Side-chain swaps in a minibinder against a VRR-NUC domain protein

The target is a VRR-NUC domain-containing protein from Actinomycetes.

Target sequence: MNEHHIEAQLKKAVEASGGLCWKLVCPGTTGVPDRLCLMGGQVVFVEVKAPGKKPRPIQRRRMSQLAAHGFTALVVDSVDGIKEVLDALPAA

Starting binder: MARRRRRRFFFFFFRRNRDDDDVAIGITIVENGDVTTLFIFVQTEDGELLLFTIRKVGGRTSYRPERVRSARAAERAIRAYARALR

Predicted complex (target, then binder):
Amino acid sequence: MNEHHIEAQLKKAVEASGGLCWKLVCPGTTGVPDRLCLMGGQVVFVEVKAPGKKPRPIQRRRMSQLAAHGFTALVVDSVDGIKEVLDALPAA
Amino acid sequence: MARRRRRRFFFFFFRRNRDDDDVAIGITIVENGDVTTLFIFVQTEDGELLLFTIRKVGGRTSYRPERVRSARAAERAIRAYARALR
């Protein structure tokens, strides 16, 4: 199981629930989360890692910046972790 | 409650991505009082540029897409929005 597989499963799960799961690419800014998920007017930023891998310091800083602005940022390193993302996207 | 700051952080560059998906290529967060606005700059697979505005006021969140002609036009729209919040 690798990061790419988990990311694909995340995208599939969010879309199956009626949401959007966009790849987030900010070339001028390092460490942004991999995915931006939207559903029901809510947004969750997701950093996807291979199993057991942790965010790098710059990635943690970016997630903290998002949290300081009131946005949820989560780390997903397993298919089970995708449930946490779906739980953070309120079902309306 | 504690300290309130007007912050504008503009992350975007565009890049054609042939991975067959829409890509969010920049975000900007603007805070003014109790209103937080997230702008998401998206390049579609077909090369269209969209600006999604997600606005959080209290517990309410809403969003809408807006077609823009360029990254510069998106920046102008964001600046105009920030001025209107004054």

All structures and binding outcomes described here are computed predictions, not measurements.

The first mutant carries V42Y, and its predicted affinity is lower than that of the starting design, which remains the incumbent, or best design so far. The binder's Val42, on strand 3, rests against the target's Trp22. With tyrosine there, no reliable binding arrangement emerges, suggesting that the site lacks room for a large ring.

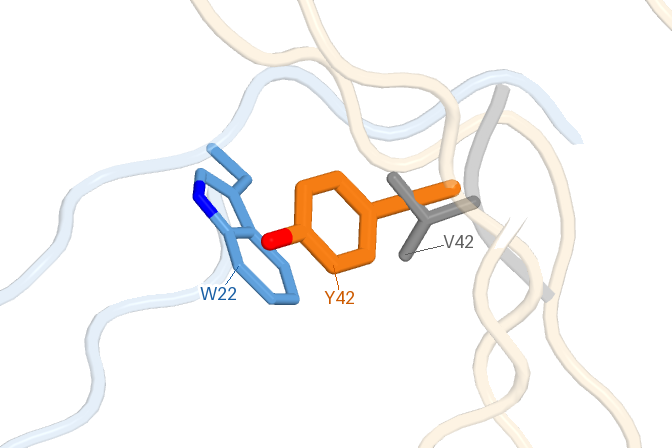
V42Y beside the target's Trp22, with the old side chain in gray, the new one in orange and the target in blue. Here and below, any dashes link polar atoms that lie close in one sampled model; the description keeps to bonds found in a majority of the models.

The loop swap D19R leaves predicted affinity about the same. The binder's Asp19 forms a salt bridge with the target's Lys23, whereas arginine finds no lasting partner. That bridge seems to contribute little, and the incumbent stays.

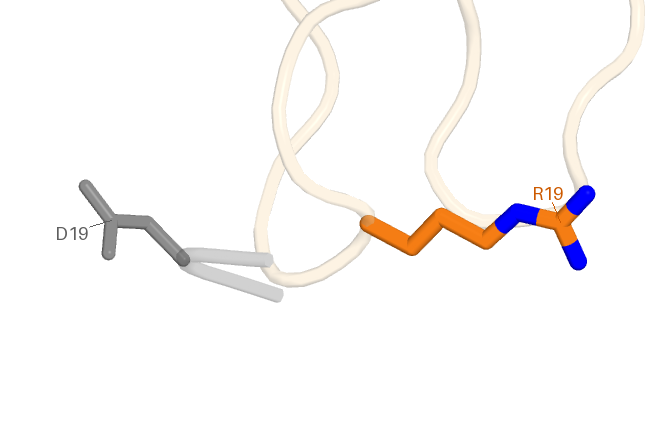
D19R, with the old binder laid onto the new pose and no target residue near enough to draw.

R8L, on strand 1, is predicted to strengthen binding greatly. Arginine has no regular contact with the target, but leucine lies against the target's His69. A nonpolar side chain probably covers this helix surface more readily than a charged one, which is costly to take out of water. This mutant becomes the incumbent.

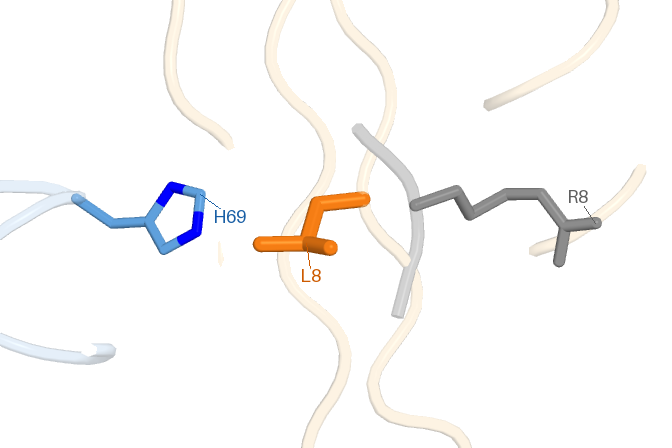
R8L beside the target's His69.

With D22M+A24Y+I25F, predicted affinity falls sharply. In the incumbent, Asp22 and Ile25 only graze the target, while Ala24, on strand 2, nestles against the target's Trp22 and Leu24 and pairs its backbone with the target's Lys23 and Val25. The mutant cannot be placed with confidence and is dropped. Tyrosine may force the paired backbones apart, though the other swaps could also be responsible.

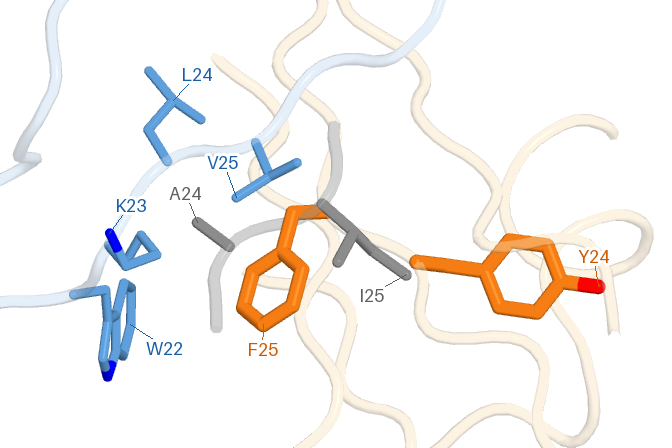
A24Y and I25F laid onto the earlier design's pose, with the target's Trp22, Lys23, Leu24 and Val25.

F10M+D21E+E31S is computed to be favorable, and all three swaps carry forward. The binder's Asp21 forms a salt bridge with the target's Lys11 but sits near the target's like-charged Glu15. The longer glutamate lies along Lys11 and reaches the target's Arg35, plausibly a better place for its charge. In the binder, position 10 still has no steady contact, and Ser31 gives up a hydrogen bond to the target's His69. No single swap can be credited.

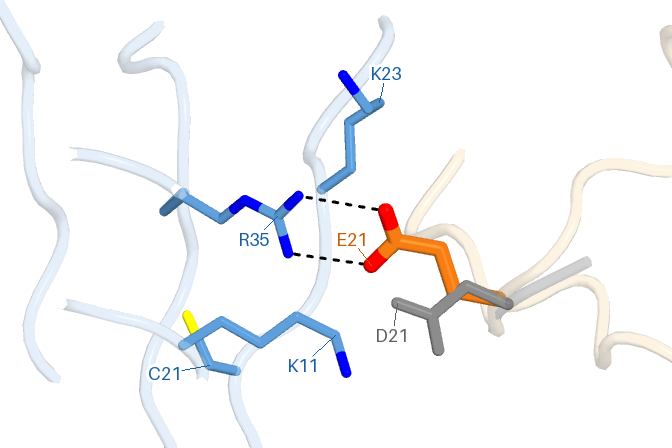
D21E among the target's Lys11, Cys21, Lys23 and Arg35.

R16Q+E21M+V23I is far inferior by the score and is discarded. Uncharged methionine cannot replace the salt bridge to the target's Arg35, and it also leaves the target's Lys11. The binder's Ile23 keeps contact with the target's Val25 but not its Lys23, and position 16 loses a faint touch. The missing bridge is a likely, though unisolated, cause.

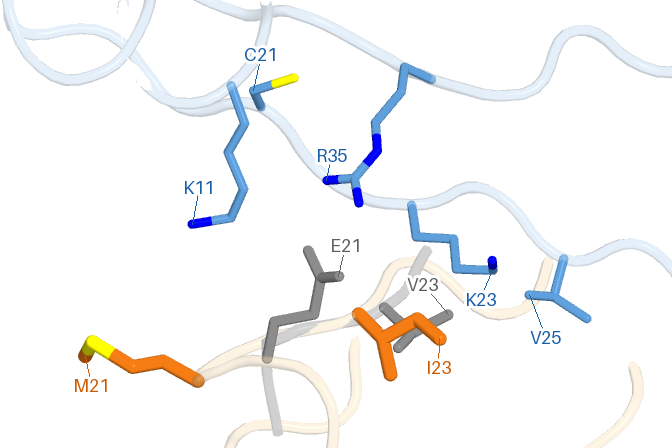
E21M and V23I with the target's Lys11, Lys23, Val25 and Arg35.

For F13H+E21K+I54W, predicted affinity is lower, so the incumbent stands. The new tryptophan on strand 4 meets the target's Val43 and Phe71 and hydrogen-bonds to its Gly41 backbone. However, the binder shifts: its Lys56 leaves the target's Gly70 and Phe71, its Lys21 has no partner, and its His13 only brushes the target's Pro27. The binder's Asp20 takes over the bridge to the target's Arg35, but the new contacts apparently do not repay the losses.

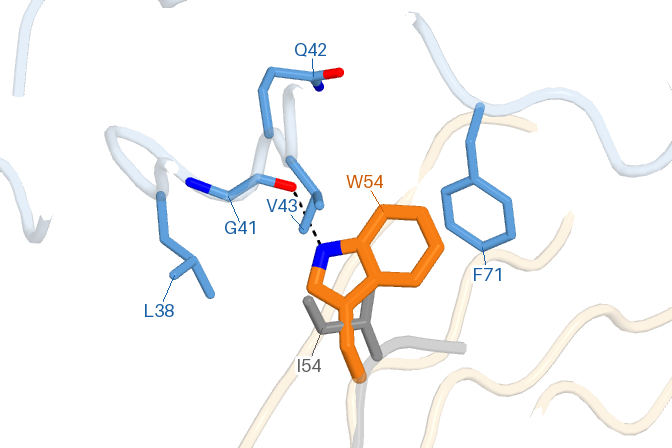
I54W with the target's Leu38, Gly41, Val43 and Phe71.

R15L, in a loop, is predicted to weaken binding and is not kept. Leucine settles against the target's Val25, where arginine has no lasting contact. The contacts do not explain the decline, and an added nonpolar contact is evidently no guarantee of improvement.

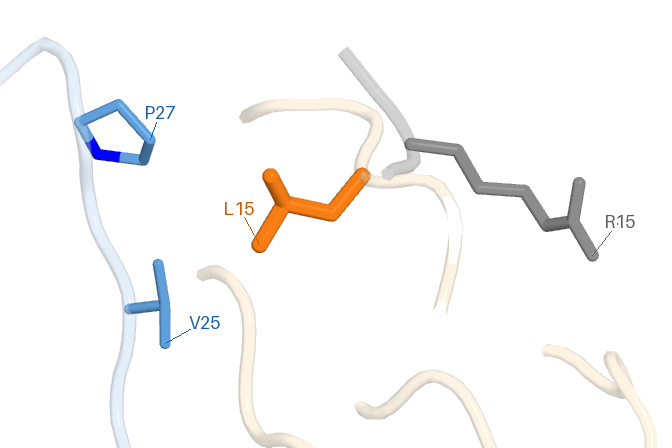
R15L near the target's Val25 and Pro27.

After I29T, on strand 2, predicted affinity falls steeply. Isoleucine spans the rings of the target's His69 and Phe71, while the smaller, polar threonine holds only Phe71. Other binder residues let go too: Thr36 of the target's Phe71, Leu38 of its Phe45 and Lys56 of its Gly70. Although the binder's Phe9 gains the target's Leu66, isoleucine appears to brace this whole hydrophobic patch, and it stays.

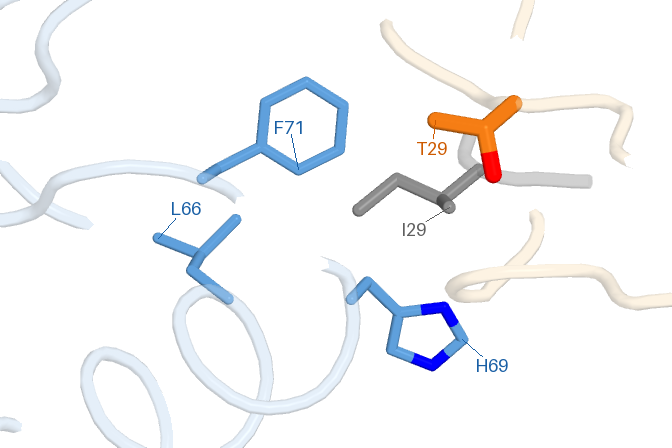
I29T with the target's Leu66, His69 and Phe71.

G26Q+I27V+Y63F is computed to be strongly unfavorable and is set aside. The binder's position 26 stays in marginal contact, and its Val27 keeps the target's Phe45 while adding the target's Leu24. The ring at binder position 63 moves from the target's Gly41 to its Leu38. These modest changes do not account for so large a loss.

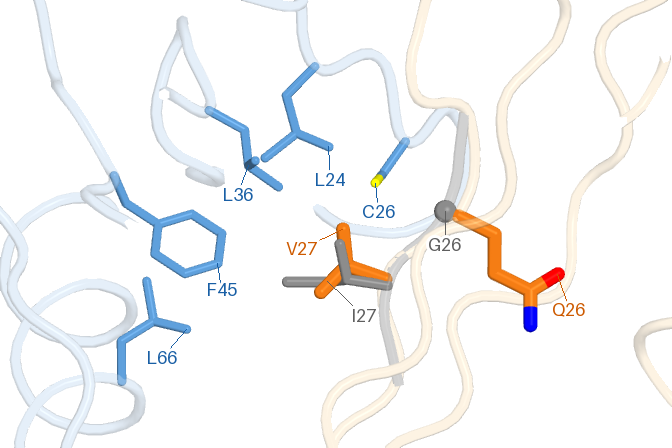
I27V and G26Q with the target's Leu24, Cys26 and Phe45.

D22L+A24E+I40R gives a much lower predicted affinity, and the incumbent is unchanged. No dependable complex is found. The binder's Ala24 and Ile40 normally both touch the target's Trp22, with Ile40 also reaching the target's Leu36. Burying charges on this nonpolar surface is probably costly, though the loop swap may contribute.

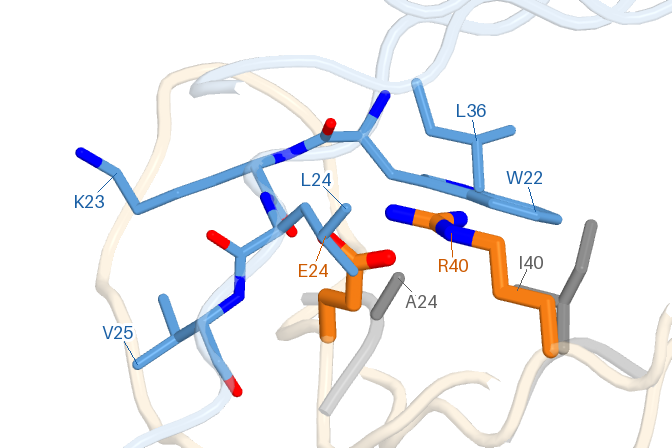
A24E and I40R laid onto the earlier design's pose, with the target's Trp22, Leu24 and Leu36.

F9L+G26P+T61S is predicted to weaken binding severely and is dropped. Its placement on the target is uncertain. In the incumbent, Phe9 and Gly26 make only glancing contact, while Thr61 sits on the target's Gly41 and hydrogen-bonds to its Gln42. Proline restricts the backbone and lacks an amide hydrogen, so it may distort strand 2, but its effect is not isolated.

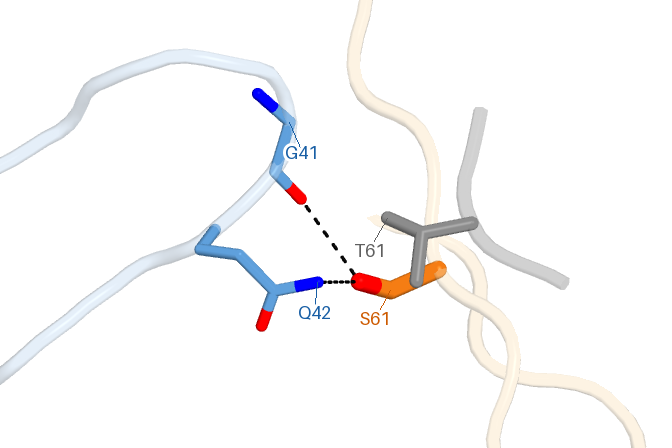
T61S beside the target's Gly41 and Gln42.

M10A+R16S+K56N proves far inferior by the score and is rejected. The binder's Lys56 lies against the target's Phe71 and hydrogen-bonds to its Gly70 backbone. Asparagine does neither, presumably because it is too short. The other swaps alter only faint contacts, and a new one between the binder's Phe9 and the target's Gln65 does not compensate.

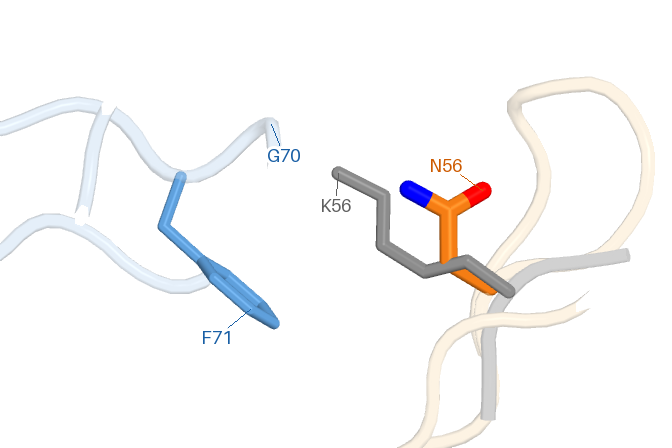
K56N beside the target's Gly70 and Phe71.

With F13Y+V42R+Y63F, predicted affinity falls a long way, and the incumbent remains. The binder's Tyr13 only skims the target's Pro27, and its Phe63 again turns to the target's Leu38. Arginine at binder position 42 still touches the target's Trp22, but the binder's Val23 and Ala24 lose packing against the target's Trp22, Leu24 and Val25. As with tyrosine, a bulkier residue at 42 may crowd this region.

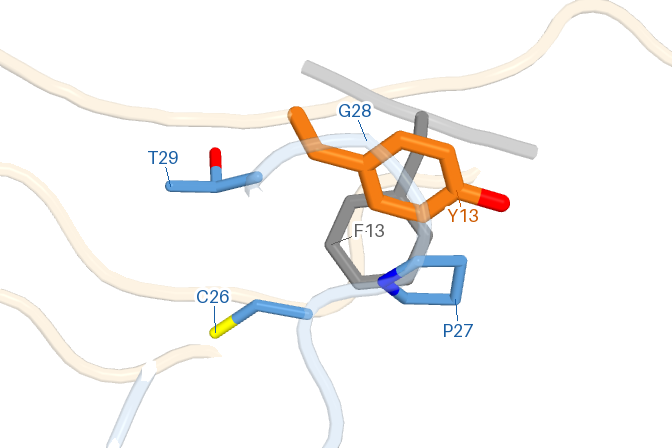
F13Y near the target's Cys26 and Pro27, with the old binder laid onto the new pose.

With D19S+Y63V+A77I, predicted affinity rises, making this mutant the incumbent. Binder positions 19, in a loop, and 77, in the helix, have no steady target contact before or after, and valine at 63 touches the target's Gly41 more lightly than tyrosine. Elsewhere, the binder's Met10 gains the target's Thr29 and its Ile54 gains the target's Leu38, while its own Leu38 leaves the target's Phe45. The benefit may be indirect and cannot be assigned to one swap.

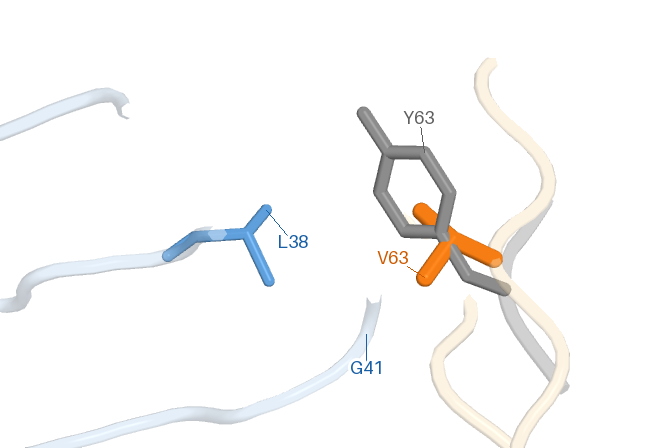
Y63V with the target's Leu38 and Gly41.

I25V, on strand 2, is about level by the score and is not adopted. Either side chain merely grazes the target's Val25 and Cys26. The binder's Leu8 and Met10 lose some packing, at no evident cost.

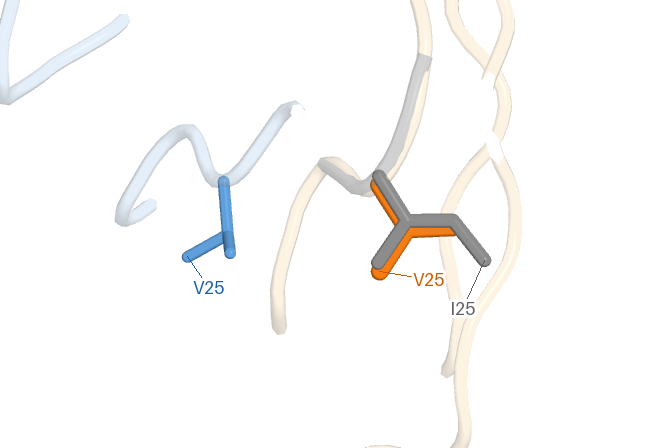
The binder's I25V swap beside the target's Val25.

I25V+T28E+T61P is computed to be roughly neutral, so the incumbent stays. The binder's Val25 remains marginal, its position 28 has no steady contact in either form, and its Pro61 rests on the target's Gly41 as threonine does. A hydroxyl at 61 therefore seems dispensable in this design.

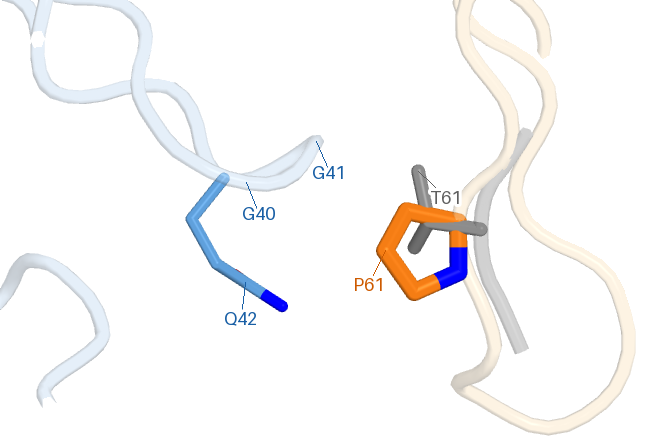
T61P with the target's Gly40, Gly41 and Gln42.

R4K+R15L+V23T leaves predicted affinity essentially unchanged and is not carried forward. Threonine, similar in shape to valine, keeps the packing against the target's Lys23 and Val25. Binder position 4 stays out of contact, and Leu15, unfavorable alone in an earlier incumbent, here just brushes the target's Pro27.

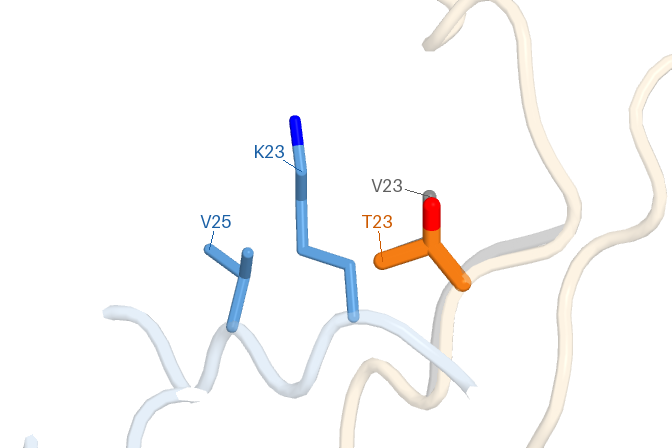
V23T with the target's Lys23 and Val25.

The best design overall carries R8L+F10M+D19S+D21E+E31S+Y63V+A77I. It is far superior to the start by the score, and its interface is predicted with confidence.

Final binder: MARRRRRLFMFFFFRRNRSDEDVAIGITIVSNGDVTTLFIFVQTEDGELLLFTIRKVGGRTSVRPERVRSARAAERIIRAYARALR

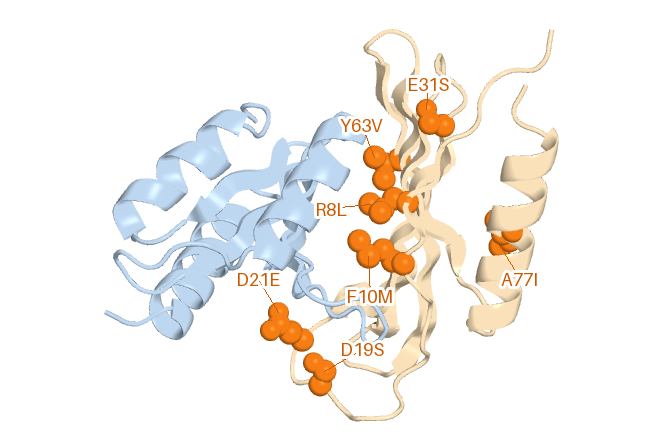
The final complex, with the target in pale blue, the binder in pale orange and side chains that differ from the start as orange spheres.

Against this target, the predictions favor a largely nonpolar sheet whose strand 2 pairs with the backbone of the target's Lys23 and Val25. The binder's small Ala24, compact Val42, Ile40 and Phe52 surround the target's Trp22. Its Ile27, Ile29 and Leu38 cover the target's Val43, Phe45, His69 and Phe71, and its Leu8 ends up against the target's Gln65 and Leu66. Single swaps give the clearest support for leucine at 8, isoleucine at 29 and valine at 42. Combined swaps suggest, less firmly, keeping glutamate at 21 for the target's Arg35 and a long lysine at 56 for its Gly70 and Phe71.

Binder positions 19, 23, 25 and 61 appear to tolerate some change. The predictions disfavor bulk at 42 and a smaller polar residue at 29. On the weaker evidence of combined swaps, they also argue against bulk or charge at 24, charge at 40, and replacing the glycine at 26.